# Designing a minibinder for a RodZ-like C-terminal domain

The target is an Alphaproteobacteria cytoskeleton protein RodZ-like C-terminal domain-containing protein.

Target sequence: MGSANANFDQEINKDINKKIILKLLDDAWIQIKGPNQDIIISKLMKKNEEFILNTYEYYFITTGNAGNVKILIENKNYGKLGKKGEVLNSFKLSEDFNNL

Starting binder: MSEELEEFEDEEVRNFIRQMLDYMREKGKENAEKILIEIVRRVAEGASEEELKRLIRNIKDDTIRGMLKFLILLLLERRARR

All structures and binding effects here come from computation, not from experiments.

## The binder's contact helices

Is binding worse or better with Q19→F, Y23→V, E26→Y and T63→H? In the starting binder, our first baseline, Q19 touches target W29, S42 and L44; Y23 touches target D27, L44 and K46; E26 pairs with K46; and T63 hydrogen-bonds to target D27 and N68.

Prediction: Much worse. No reliable complex emerges. Losing so many polar contacts may be responsible, but no single change can be blamed.

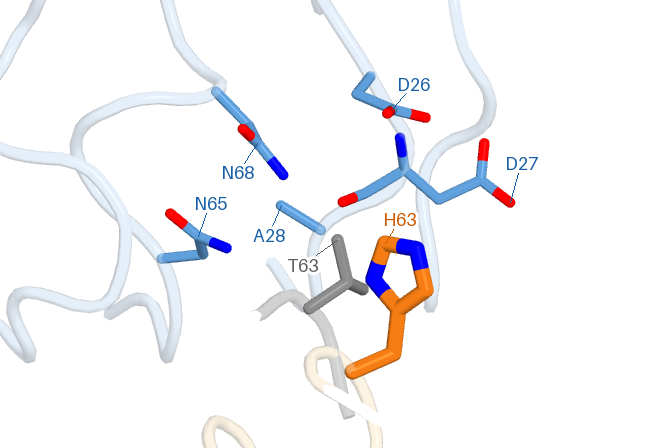
T63→H near target D27, N65 and N68, with the old side chain gray, the new one orange and target residues blue. Only one of the repeated predictions is pictured each time, with dashes for its possible hydrogen bonds; the text follows the consensus of the predictions, so the two can differ.

How does G66→M affect binding strength? Binder G66, in helix 5, grazes target G64 and V87.

Prediction: It falls sharply, with no dependable pose. Glycine probably lets the helix approach closely, leaving no room for methionine.

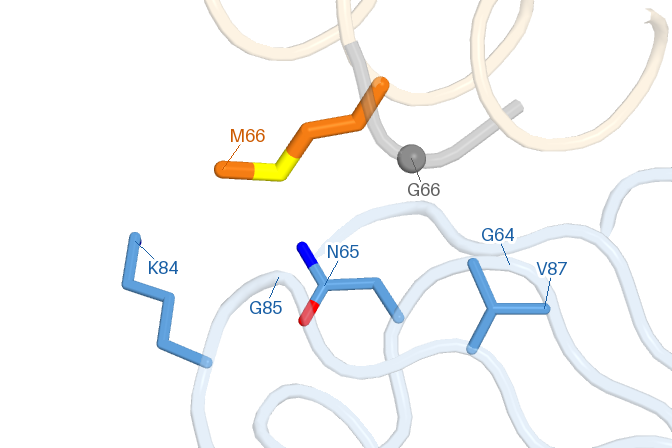
G66→M near target G64 and V87.

Does binding get worse or better with L73→E? Binder L73, further along helix 5, brushes target V87.

Prediction: Better, most likely, and this becomes the baseline. E73 skims target N89, and binder D62 gains a hydrogen bond to target N65. These modest differences do not clearly explain the gain.

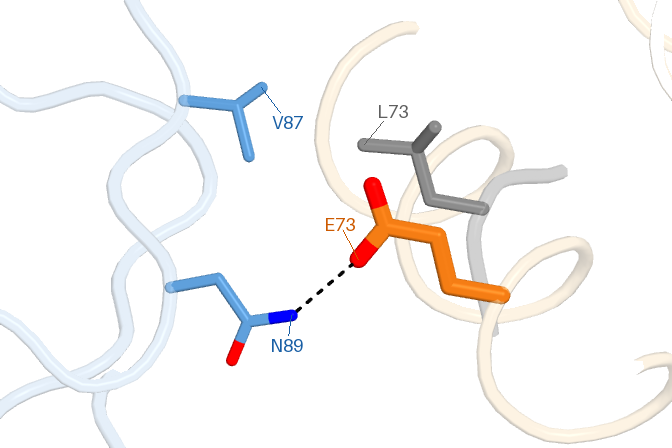
L73→E near target V87 and N89.

Should I expect E33→Y with T63→E to boost binding? Binder E33, in helix 3, has no lasting target contact, while T63 bonds to target N68 and the D27 backbone.

Prediction: No, expect a steep decline and no convincing pose. In the baseline's orientation, glutamate would sit near acidic target D26 and D27 and might be repelled, though E33→Y could also contribute.

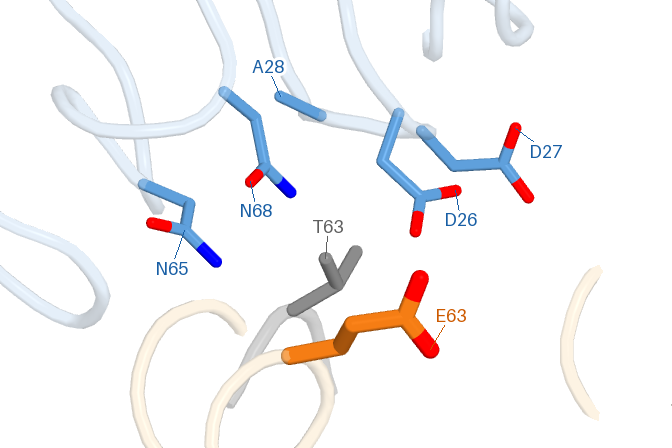
T63→E laid onto the earlier design's pose, near target D26, D27 and N68.

## Around the target's W29 strand

Would Q19→E make this a better or a worse binder? Binder Q19, in helix 2, lies against target W29 and K43 and hydrogen-bonds to the S42 and L44 backbone.

Prediction: A worse binder. E19 retains only the L44 bond. Glutamate lacks glutamine's hydrogen-bond donor, which probably matters in this pose.

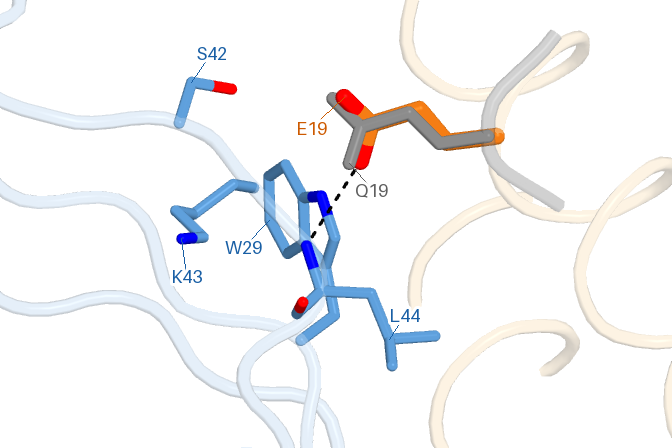
Q19→E near target W29, S42, K43 and L44.

If F16→H were the only difference from the baseline, would binding remain the same? Binder F16 rests on target W29.

Prediction: No, it would decrease. H16 still meets W29 and adds a hydrogen bond to target S42, while binder M20 also reaches W29. The tryptophan seems to prefer a less polar neighbor.

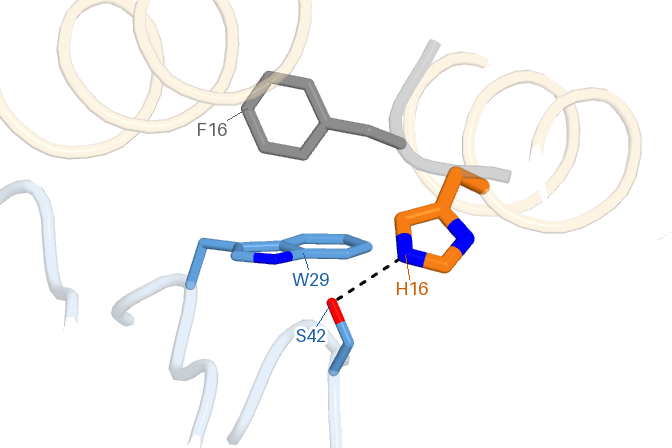
F16→H near target W29 and S42.

Is binding worse or better with F16→L and Q19→E together? Both binder residues lean on target W29, and Q19 also bonds to the target backbone.

Prediction: Far worse, with no trustworthy pose. Q19→E is already unfavorable alone, and shrinking its neighbor may further loosen this baseline's hold on W29.

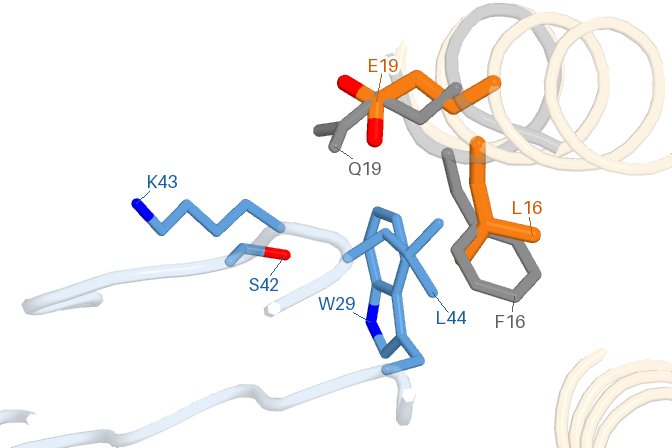
F16→L and Q19→E near target W29, S42, K43 and L44.

What do F16→Y, Q19→H, M67→F and E73→R do to binding strength? Binder F16, Q19 and M67 surround target W29, M67 also touches target L44, and E73 grazes target N89.

Prediction: It decreases. All three new rings meet W29, F67 extends to target D27 and A28, and R73 lies against target V87 and N89. However, the backbone hydrogen bonds made by binder positions 19 and 63 disappear, perhaps outweighing the added packing.

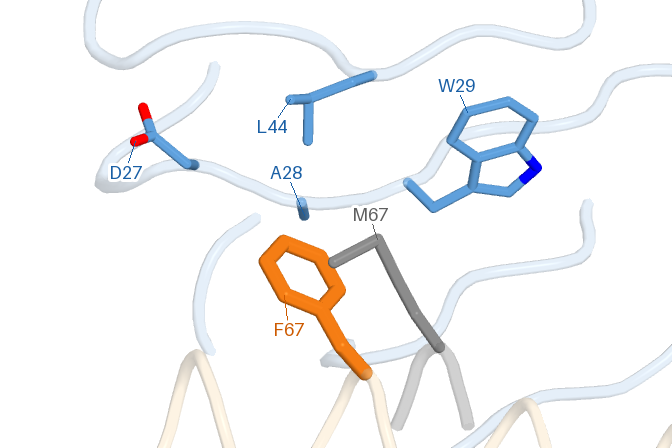
M67→F near target D27, A28, W29 and L44.

Can you tell me how binding fares with F16→L and M67→S? Binder F16 contacts target W29, and M67 contacts both W29 and L44.

Prediction: Much worse, most likely, as the model settles on no pose. Both side chains shrink, plausibly leaving this hydrophobic patch poorly covered.

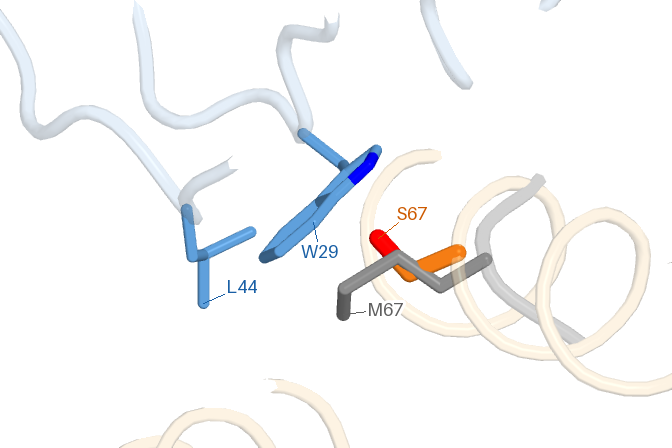
M67→S near target W29 and L44.

Should I expect a boost from F8→Q, Q19→I, E26→D and E73→D? Binder loop residue F8 rests on target I39, Q19 bonds to the target backbone, E26 forms a salt bridge with target K46, and E73 skims target N89.

Prediction: No, expect a large decline. Q8, D26 and D73 lose steady contact, and I19 only brushes target W29. Binder F70 reaches W29, apparently too little compensation.

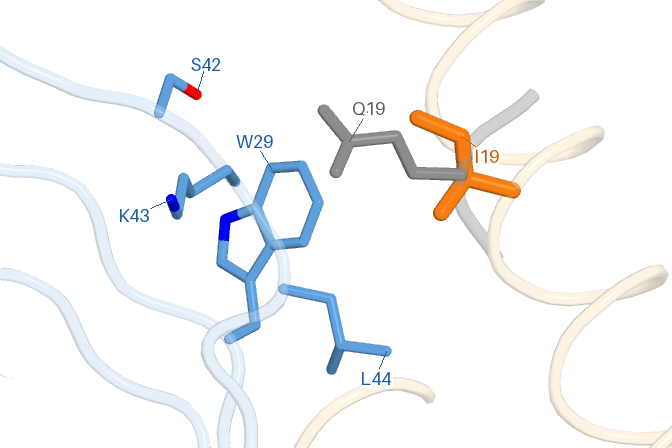
Q19→I near target W29, S42, K43 and L44.

Do F16→L and L71→F make a better or a worse binder? Binder F16 sits against target W29, while L71, in helix 5, makes no regular target contact.

Prediction: A better binder, and the new baseline. L16 stays on W29 and binder F70 joins it, although hydrogen bonds to target N65 and N68 are lost. F71 has no steady target contact, so it may act through the binder's own packing; neither change is tested alone.

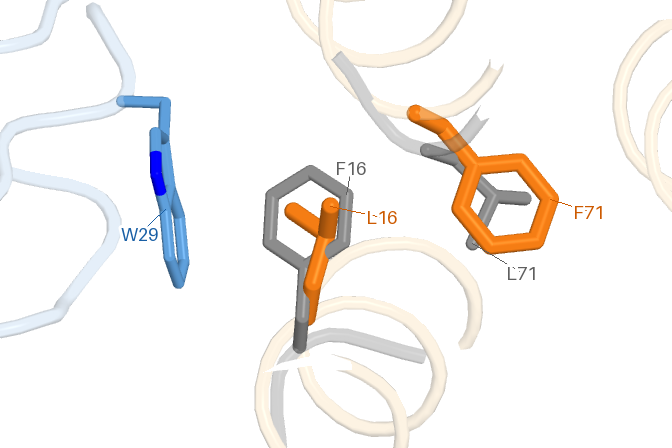
F16→L and L71→F near target W29.

With M67→S as the only difference, would binding stay the same? Binder M67 still covers target W29 and L44.

Prediction: No, it would drop steeply, leaving no credible pose. Small, polar serine presumably cannot replace methionine's hydrophobic reach, which could also explain the earlier design containing it.

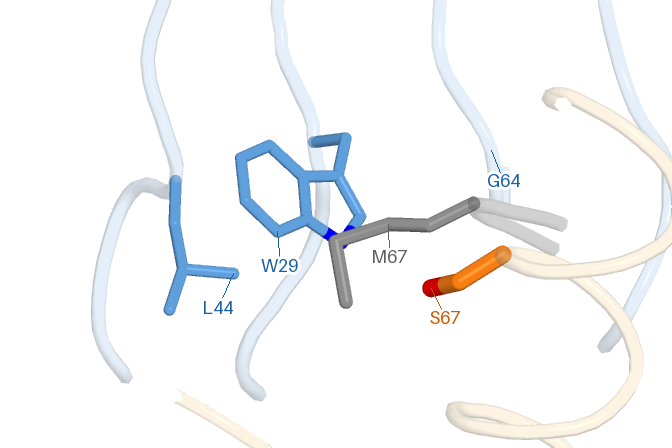
M67→S near target W29, L44 and G64.

## The surrounding loops and strands

Is binding worse or better with K27→L and T63→P? Binder K27 grazes target D27, and T63 bonds to that residue's backbone.

Prediction: Far worse, with no clear docking arrangement. Proline removes the bonding hydroxyl and may distort helix 5, while leucine removes a complementary charge. Their effects cannot be separated.

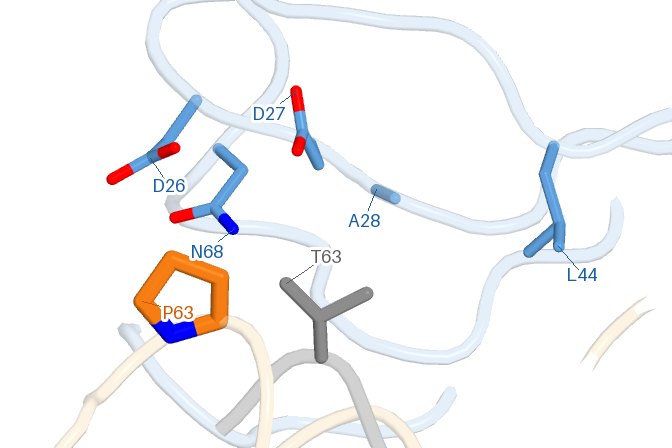
T63→P near target D26, D27 and N68.

What is the impact of L16→V with E26→Y? Binder L16 touches target W29, and E26 pairs with target K46.

Prediction: Binding weakens greatly. V16 still meets W29, but Y26 finds no steady partner. Binder M67 leaves W29, and binder N15 and Q19 lose their bonds to target S42. Both the shorter side chain and the missing salt bridge could matter.

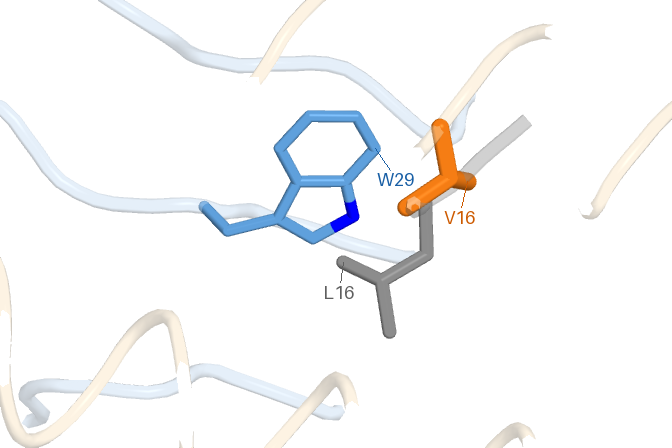
L16→V near target W29.

Does binding get worse or better with K69→E and E73→D? Binder K69 lies on target V87, and E73 brushes V87 and N89.

Prediction: Most likely neither, so the baseline stays. E69 keeps the V87 contact, D73 grazes it, and binder T63 regains its bond to target N68. Position 69 probably packs through its carbon chain, regardless of charge.

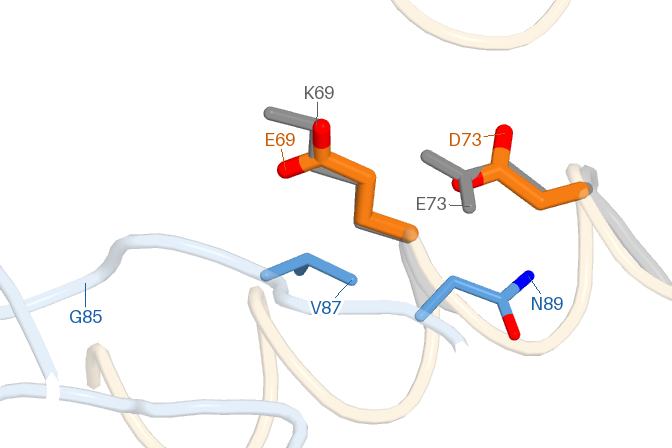
K69→E and E73→D near target G85, V87 and N89.

Should I expect Q19→E, M20→A, T63→E and E73→I to boost binding? Binder Q19 and T63 bond to the target backbone, M20 has no consistent target contact, and E73 skims target V87 and N89.

Prediction: Yes, a boost is likely, and this becomes the baseline. The pose shifts: binder E19, A20 and Y23 lie against target W29, E63 bonds to target N65, I73 meets target N89, and F70 reaches target I30 and Q31. The salt bridge to target K46 is lost. Both glutamates appeared in weaker designs, so the new pose may be what accommodates them. Smaller A20 could permit the shift, but no design isolates it.

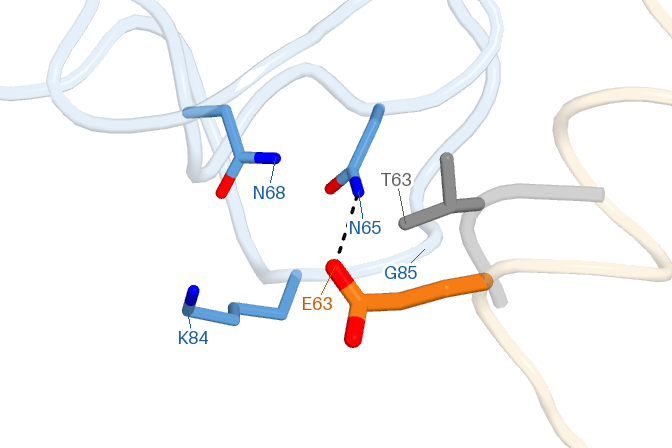
T63→E near target N65, N68, K84 and G85, with the old binder laid onto the new pose.

Would L16→I, E63→A, R78→N and R81→S give a better or a worse binder? Binder L16 touches target W29, S42 and K43, and E63 bonds to target N65. R78 contacts target Q31 and I39, while R81 bonds to the target's Q37 backbone near the like-charged K33.

Prediction: A worse binder. I16 loses K43, A63 only grazes N65 and G85, and N78 and S81 fall out of contact. Binder E77 also loses its bond to Q31. Lost hydrogen bonds probably outweigh any relief from charge repulsion.

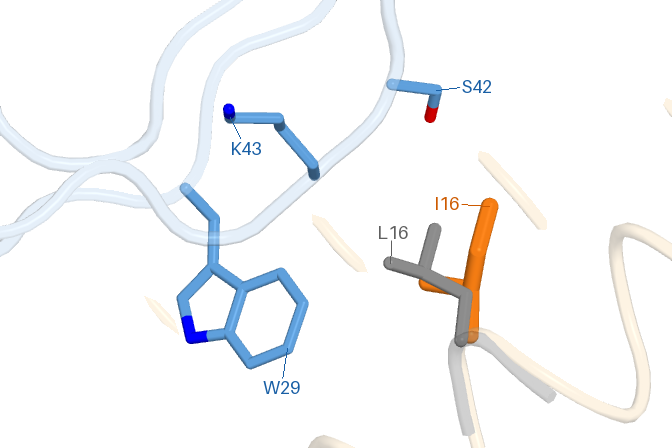
L16→I near target W29, S42 and K43.

## The whole interface

The best design carries F16→L, Q19→E, M20→A, T63→E, L71→F and L73→I. It is predicted to bind far better than the start, with a confidently modelled interface.

Final binder: MSEELEEFEDEEVRNLIREALDYMREKGKENAEKILIEIVRRVAEGASEEELKRLIRNIKDDEIRGMLKFFIILLLERRARR

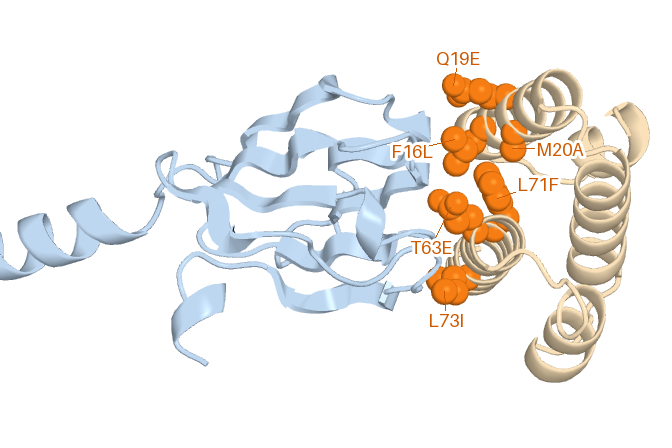
The final complex, with the target pale blue, the binder pale orange and side chains that differ from the start as orange spheres.

What does this target want? The predictions favor largely hydrophobic packing around target W29, supplied by binder L16, A20, M67, F70, F71 and the carbon chain of E19. Aromatic Y23 joins them while hydrogen-bonding to target D27. Binder positions 69 and 73 meet target V87 and N89 and appear more tolerant.

At the edges, the predictions favor long polar side chains: binder E63 for target N65, E77 for target Q31 and K33, and R78 and R81 for target Q31 and the Q37 backbone, though these are not tested individually.

They disfavor methionine in place of binder G66, serine at 67 and histidine at 16. Glutamates at 19 and 63 are favored only in the combination that shifts the pose, so avoid adding them without that context.